Target, a heavy-metal-associated domain-containing protein from an unclassified Halobaculum: MPRHRYRVSGMSCTGCEVLVESAVEPLPTVTFVAADADRDTLDVGYDERLPEGLGDAIADYGFDLGDRIERI

Starting binder, a 73-residue minibinder: SEEERRYRRFLRYILRRVGKKLEAQKGKKFSKKDIERIIREAAYEYDPELAEIFLNSPDFDAFANFHARLANQ

Predicted starting complex, target first:
């Protein structure tokens, strides 16, 4: 069950975490999402291939997707 | 904690409820004050106790900025 951790800038509070999670959760292939504003990370689990448009999805909400940090 | 989960459910409700209201009025320009009023109404509609906490937190600013960006693109 592959999961990736990404750096995300612009998150500062619980509300930001919810906004990011809500933008990513409905993307095709996503099975898990967890944002952590204290660590500036977004964990994304997926079923087949990495979700397309992940960066675009959160950019629409004012958050910047950074580099993948680790596979988890 | 159950309290944290309850608060997150509250936030997801506001997100969904406000999104539907803005979509229903697509093409209309909204001031920041309009957005804040709509968010405040949704918050009190769901849970007045959590609304007081939310409206006095950084989460409110985050939601207001998000919805203002969404509504006026």
């Amino acid at each position: 069950m592959p999961r990736h951790r990404y750096r995300v800038s612009g998150m500062s509070c619980t509300g930001c975490e919810v906004l990011v999670e809500s933008a990513v959760e409905p993307l095709p292939t996503v099975t898990f999402v967890a944002a952590d504003a204290d660590r500036d990370t977004l964990d994304v689990g997926y079923d087949e291939r990495l979700p397309e448009g992940l960066g675009d999805a959160i950019a629409d909400y004012g958050f910047d997707l950074g580099d993948r940090i680790e596979r988890i | 904690s159950e309290e944290e989960r309850r608060y997150r459910r509250f936030l997801r409700y506001i997100l969904r409820r406000v999104g539907k209201k803005l979509e229903a009025q697509k093409g209309k320009k909204f001031s920041k004050k309009d957005i804040e009023r709509i968010i405040r109404e949704a918050a009190y509609e769901y849970d007045p106790e959590l609304a007081e906490i939310f409206l006095n937190s950084p989460d409110f600013d985050a939601f207001a900025n998000f919805h203002a960006r969404l509504a006026n693109q």

The site centred on a target helix running from Thr14 to Ser22, together with nearby Cys13, Asp60 and Tyr61. From the binder's first helix, Tyr7 and Leu11 lay against Thr14, Leu11 also met Val18, and Arg8 and Arg12 faced the target's glutamates. From its fourth helix, Pro58, Asp59, Phe63, Phe66 and Arg69 covered a strip from Cys13 across Gly15 and Leu19 to Tyr61. All structures and binding effects described here were computed, and none were measured.

Each variant was made from the parent sequence, meaning the best design up to that point. Edits always refer to binder positions.

## Variant 1: Y44L

Compared with the parent sequence, the binder carrying Y44L showed essentially no change in predicted affinity. Position 44, in the second helix, made no lasting target contact as either tyrosine or leucine. The edit was not kept.

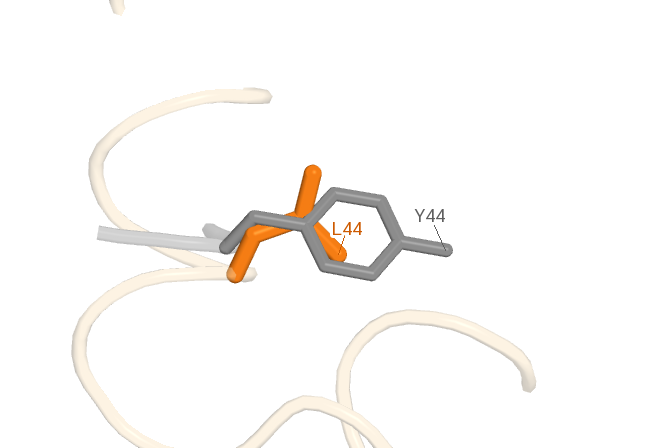
Y44L, with no target residue near enough to draw; close-ups show the old side chain in gray, the new one in orange and target residues in blue. Throughout, dashed lines are the polar contacts of just the one model drawn; a bond that most other predictions lack is treated as absent in the text.

## Variant 2: A62V

With A62V, the modelled association with the target improved greatly. Ala62, in the fourth helix, had only grazed the target's Cys13, Cys16 and Leu19, whereas valine settled against both cysteines. Its additional methyl groups probably filled a small gap beside these weakly polar side chains. The gain came despite the loss of the salt bridge from binder Arg12 to target Glu21. This variant became the parent sequence.

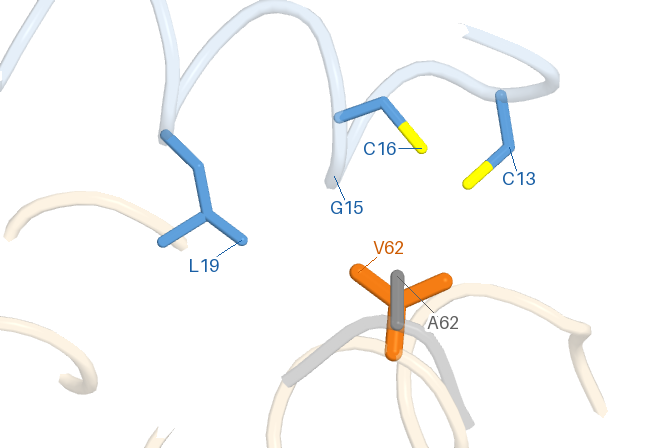
A62V with target Cys13, Gly15, Cys16 and Leu19.

## Variant 3: I14V + K28R

The predicted affinity class for I14V + K28R was unaltered. Both edits were conservative, one in the first helix and one in a loop, and neither position engaged the target before or after. Neither was retained.

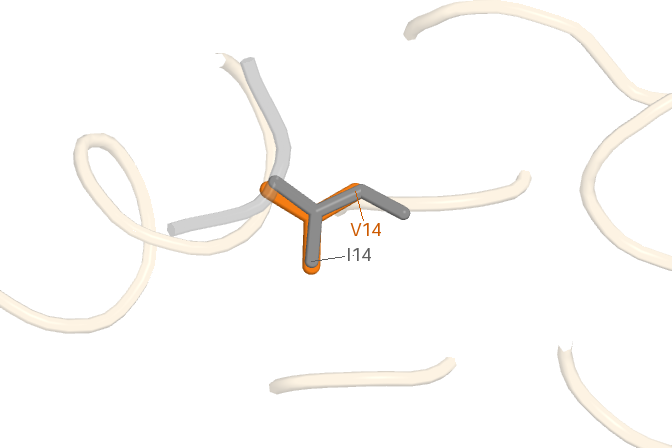
I14V, with no target residue within drawing distance.

## Variant 4: L11F

The L11F variant's computed grip on the target was far looser than before. Leu11 had rested on target Thr14 and Val18, and phenylalanine reached Gly15 as well. Binder Leu15 and Leu70 picked up contacts with Val18 and Tyr61, respectively, but Tyr7 left Thr14, and Asp59 lost its packing and backbone hydrogen bond at Gly15. The bulky ring seems to have displaced interactions worth more than those it added. Leucine stayed.

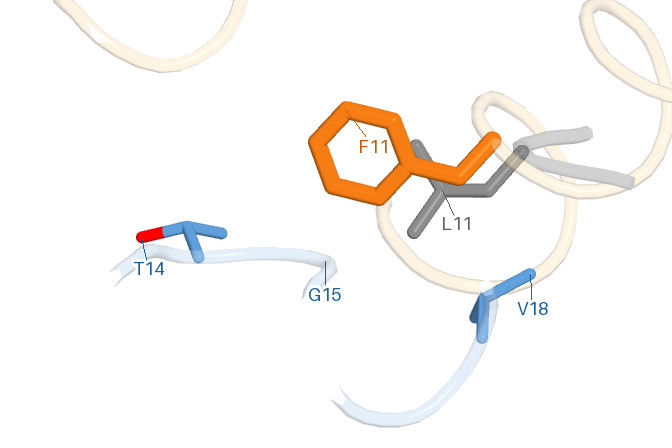
L11F with target Thr14, Gly15 and Val18.

## Variant 5: D59H

The predicted affinity conferred by D59H trailed that of the parent sequence by a wide margin. Asp59 had nestled against target Cys13, Thr14 and Gly15, hydrogen bonding to the glycine's backbone. With histidine, the binder could not be placed reliably. A small carboxylate suits exposed backbone at the start of a helix, and a larger, mostly neutral ring was probably a poor substitute. The edit was discarded.

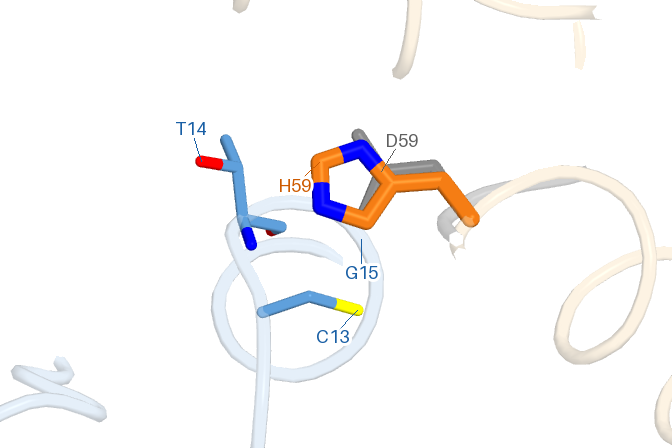
D59H, overlaid on the parent sequence's pose, with target Cys13, Thr14 and Gly15.

## Variant 6: D59W + F63I

D59W + F63I left predicted affinity greatly diminished, and no dependable binding arrangement emerged. Tryptophan replaced the aspartate that bonded to target Gly15, while isoleucine replaced a ring lying over Gly15 and Leu19. Losing Asp59 may have sufficed, as in D59H, so the cost of F63I remained unknown. Both were dropped.

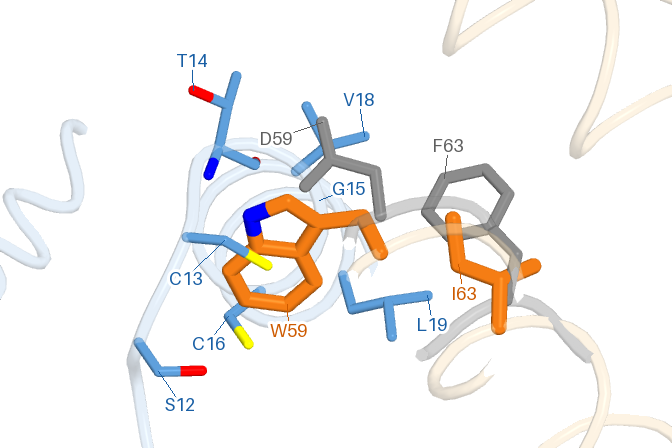
D59W + F63I, overlaid on the parent sequence's pose, with target Ser12 through Cys16, Val18 and Leu19.

## Variant 7: Y7V + R8L

Relative to the parent sequence, the binder carrying Y7V + R8L showed a large loss of predicted affinity. Tyr7 had leaned on target Thr14, and Arg8 had formed salt bridges with Glu17 and Glu21. Valine has less reach and leucine has no charge, which may explain why the modelled pose became uncertain. The effects could not be separated, and neither edit was kept.

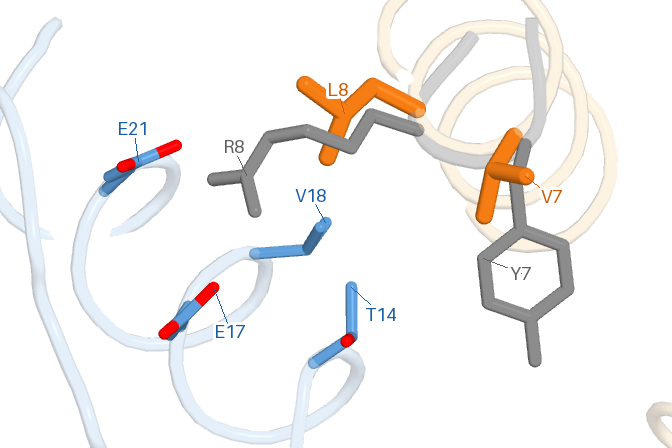
Y7V + R8L, overlaid on the parent sequence's pose, with target Thr14, Glu17, Val18 and Glu21.

## Variant 8: L11F + F66R

With L11F + F66R, the computed association deteriorated sharply, leaving no trustworthy pose. Phe66 had packed against target Leu19 and Tyr61, a hydrophobic patch likely to suit a charged arginine poorly. However, L11F had been very damaging alone, so arginine's share was unclear. The pair was discarded.

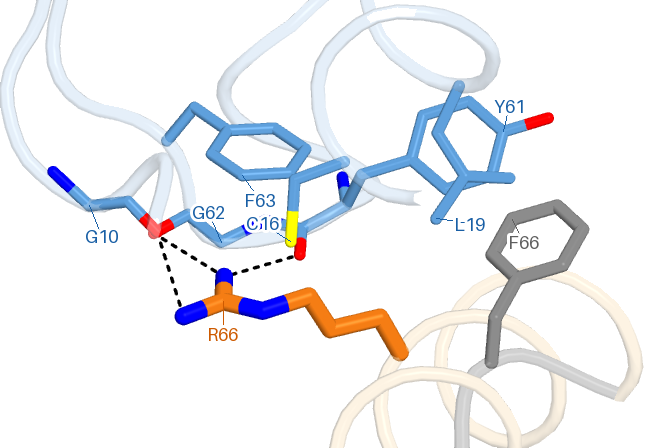
F66R with target Gly10, Cys16, Leu19, Tyr61, Gly62 and Phe63.

## Variant 9: V62M

V62M severely compromised predicted affinity. Valine had touched both target cysteines, whereas methionine kept Cys16, gave up Cys13 and extended to Leu19. Binder Glu4 also came close to the like-charged target Glu17. Taken with A62V, this suggested a tight size preference, with alanine too small and methionine too long. Valine stayed.

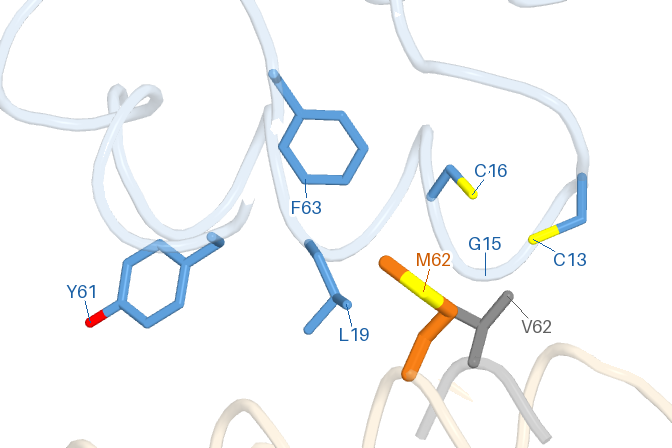
V62M with target Cys13, Gly15, Cys16, Leu19, Tyr61 and Phe63.

## Variant 10: N65S + L70M

The N65S + L70M variant's modelled grip was tighter than before. Position 65 made no persistent target contact in either form. Leu70 had made none either, but Met70 lay against target Tyr61. A flexible, sulfur-containing side chain fits well on an aromatic ring, making this a plausible source of the gain, although neither edit was tested alone. Both entered the parent sequence.

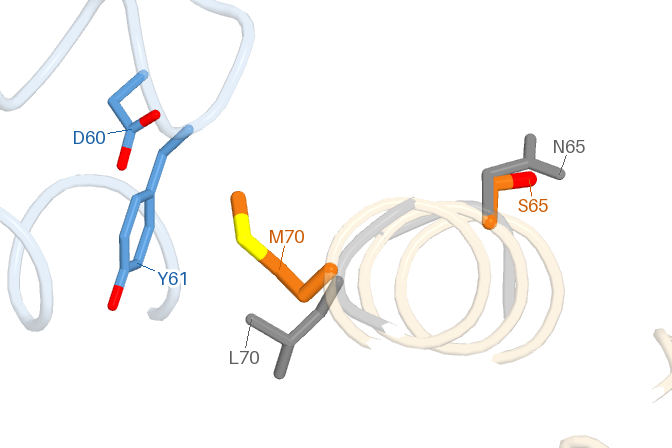
N65S + L70M with target Asp60 and Tyr61.

## Variant 11: K33A

The predicted affinity conferred by K33A roughly equalled that of the parent sequence. Position 33, in the second helix, was clear of the target before and after, so removing its charge cost no interface contact. The edit was not adopted.

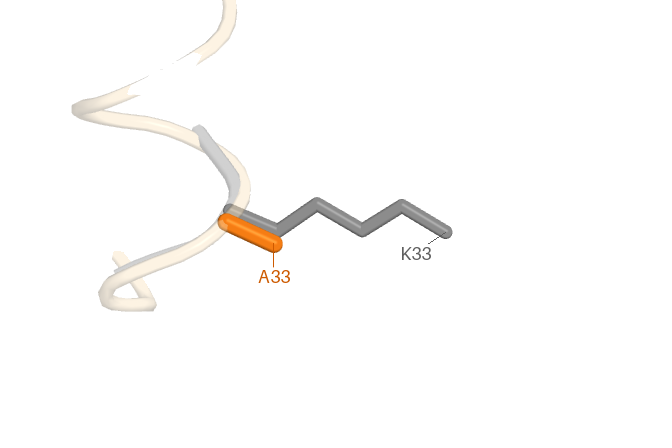
K33A, with no target residue close enough to show.

## Variant 12: L11I + R69E

Under L11I + R69E, predicted affinity fell steeply and the binder's placement became unreliable. Arg69 had packed on target Tyr61 and hydrogen bonded to the backbone of Asp60 and Tyr61. Glutamate cannot donate such bonds and may have been repelled by Asp60. Isoleucine, which branches nearer the backbone than leucine, may also have fitted Thr14 and Val18 less well. Both edits were dropped.

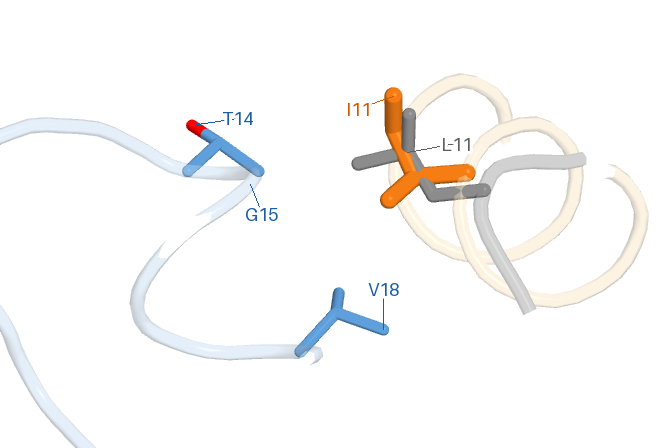
L11I with target Thr14, Gly15 and Val18.

## Variant 13: K32R + E49R

Against the parent sequence, the binder carrying K32R + E49R showed no appreciable change in predicted affinity. These positions, in the second and third helices, stayed out of the interface. Extra positive charge there brought no evident benefit despite the acidic target, and the pair was not kept.

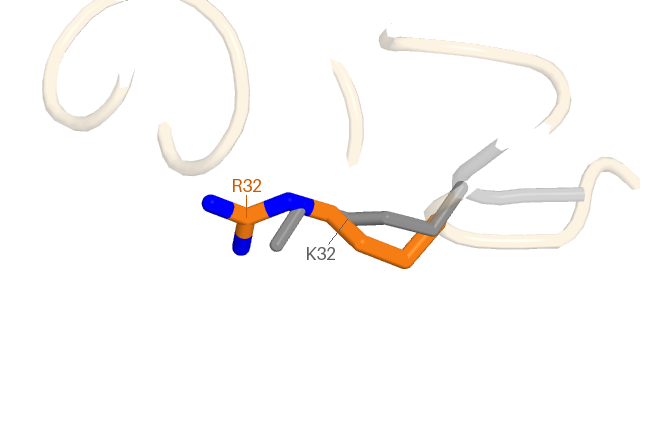
K32R, with no target residue near enough to appear.

## Variant 14: R69E + M70Q

With R69E + M70Q, the modelled association deteriorated. Glu69 lost arginine's backbone hydrogen bonds and its packing on target Tyr61, and the polar Gln70 lost methionine's contact with that ring. Either loss could have mattered. The drop was milder than with L11I + R69E, hinting that isoleucine had contributed there. The parent sequence stood.

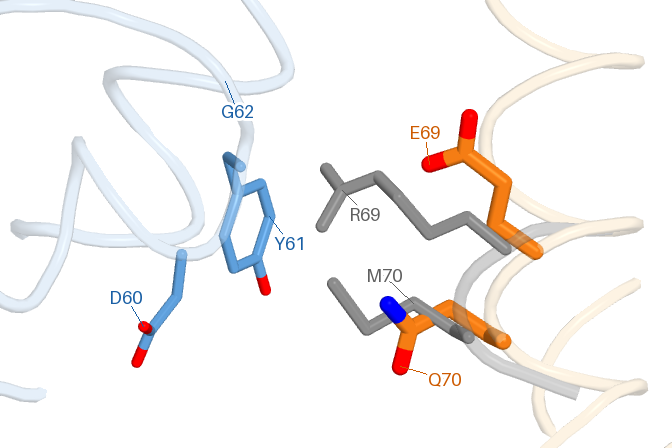
R69E + M70Q with target Asp60, Tyr61 and Gly62.

## Variant 15: Y7F + R8H

Predicted affinity for Y7F + R8H was badly compromised, with no credible pose. Phenylalanine preserved the ring that had met target Thr14, but histidine is shorter than arginine and mostly uncharged. Loss of the salt bridges to Glu17 and Glu21 was thus a likely cause, though a role for the tyrosine hydroxyl could not be excluded. Neither edit was retained.

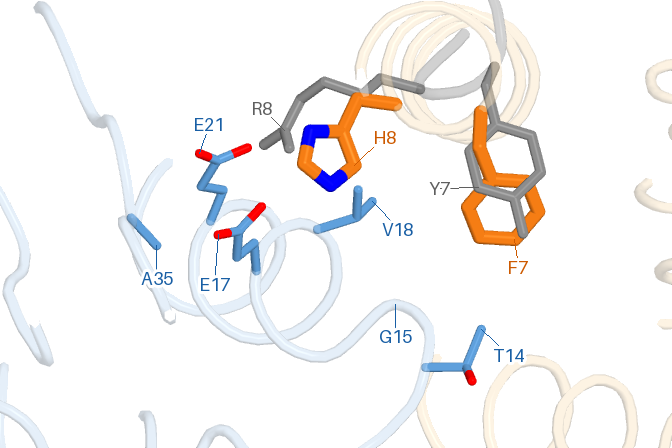
Y7F + R8H with target Thr14, Gly15, Glu17, Val18, Glu21 and Ala35.

## Variant 16: D59M + F63W

The D59M + F63W variant's predicted grip was much looser, and its pose could not be established with confidence. Methionine lacked the carboxylate suited to the target's Gly15 backbone, while tryptophan may have crowded the space over Gly15 and Leu19. As with the earlier replacements, losing Asp59 could have been enough. Both edits were discarded.

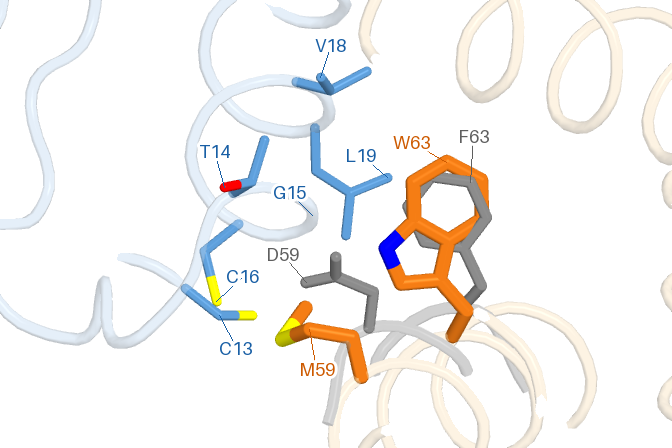
D59M + F63W, overlaid on the parent sequence's pose, with target Cys13 through Cys16, Val18 and Leu19.

## Variant 17: R12E

The computed affinity conferred by R12E trailed that of the parent sequence. Arg12 by then only brushed target Val18, but glutamate placed a negative charge near Glu21. Repulsion probably explained the loss, showing how a marginal position can still be sensitive to charge. Arginine stayed.

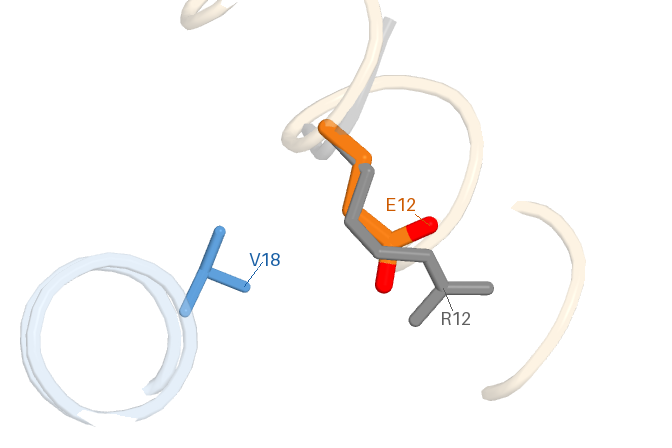
R12E with target Val18.

## Variant 18: L15F

With L15F, predicted affinity was retained at about the same level. Leu15 had touched target Leu19, and phenylalanine added Ser22 and Tyr61. Binder Val62 also reached Leu19, and binder Phe63 reached Val18. The contacts did not explain why this broader packing brought no gain. The edit was not adopted.

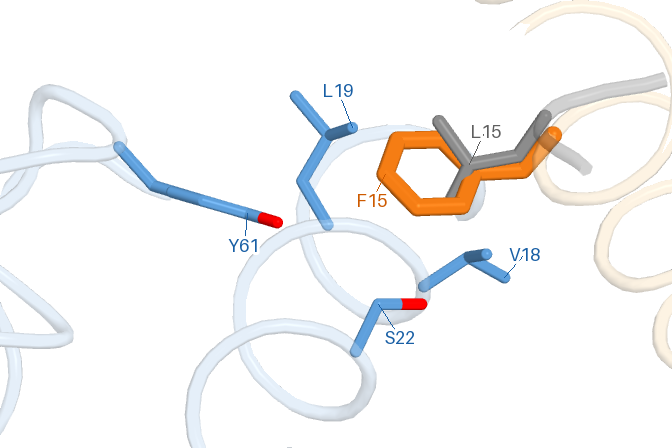
L15F with target Val18, Leu19, Ser22 and Tyr61.

## Variant 19: L15I + F66L

Compared with the parent sequence, the binder carrying L15I + F66L showed a large loss of predicted affinity. Ile15 added target Val18 and Ser22 to its Leu19 contact, while Leu66 kept Tyr61 but traded Leu19 for the target's Phe63. Binder Arg8 gained packing on Val18, but Asp59 left Thr14, and Arg69 lost its bond to the Tyr61 backbone. Removing the ring at position 66 may have shifted the interface, although L15I could also have contributed. Neither was kept.

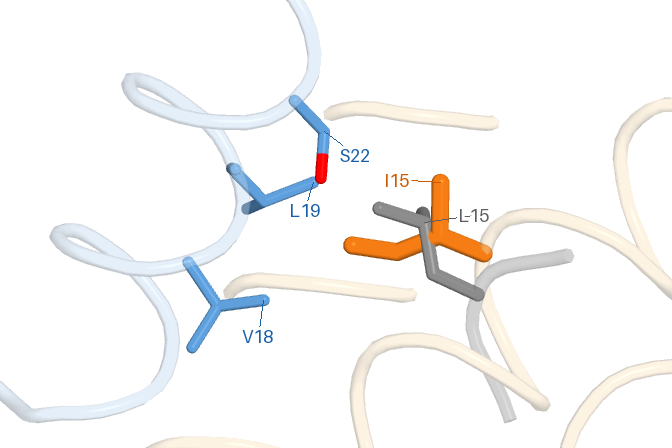
L15I with target Val18, Leu19 and Ser22.

## The resulting design

The best design overall carried A62V + N65S + L70M. It had a confidently modelled interface and was predicted to bind far better than the starting binder.

Final sequence: SEEERRYRRFLRYILRRVGKKLEAQKGKKFSKKDIERIIREAAYEYDPELAEIFLNSPDFDVFASFHARMANQ

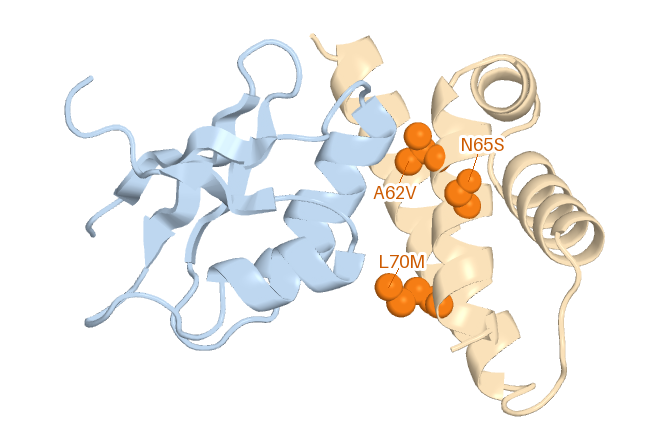
The final complex, with the target in pale blue, the binder in pale orange and side chains that differ from the start as orange spheres.

## What this target wants

The predictions favored a compact, branched valine at binder position 62 against the target's Cys13 and Cys16, a small hydrogen-bond acceptor, Asp59, at the Gly15 backbone, and Leu11 against Thr14 and Val18. Single edits supported each of these choices.

Paired edits gave less direct support for keeping an aromatic residue at position 7 on Thr14, a long, positive Arg8 beside Glu17 and Glu21, and the rings of Phe63 and Phe66 around target Leu19. They also favored Arg69 as a donor to the Asp60 and Tyr61 backbone, with Met70 against the Tyr61 ring.

The predictions argued against extra bulk at binder positions 11, 59 and 62, and against negative charge at position 12 and probably 69. Position 15 accepted either leucine or phenylalanine. Variants that changed only positions away from the interface made little difference, and added contacts appeared to be worth little when they displaced the existing ones.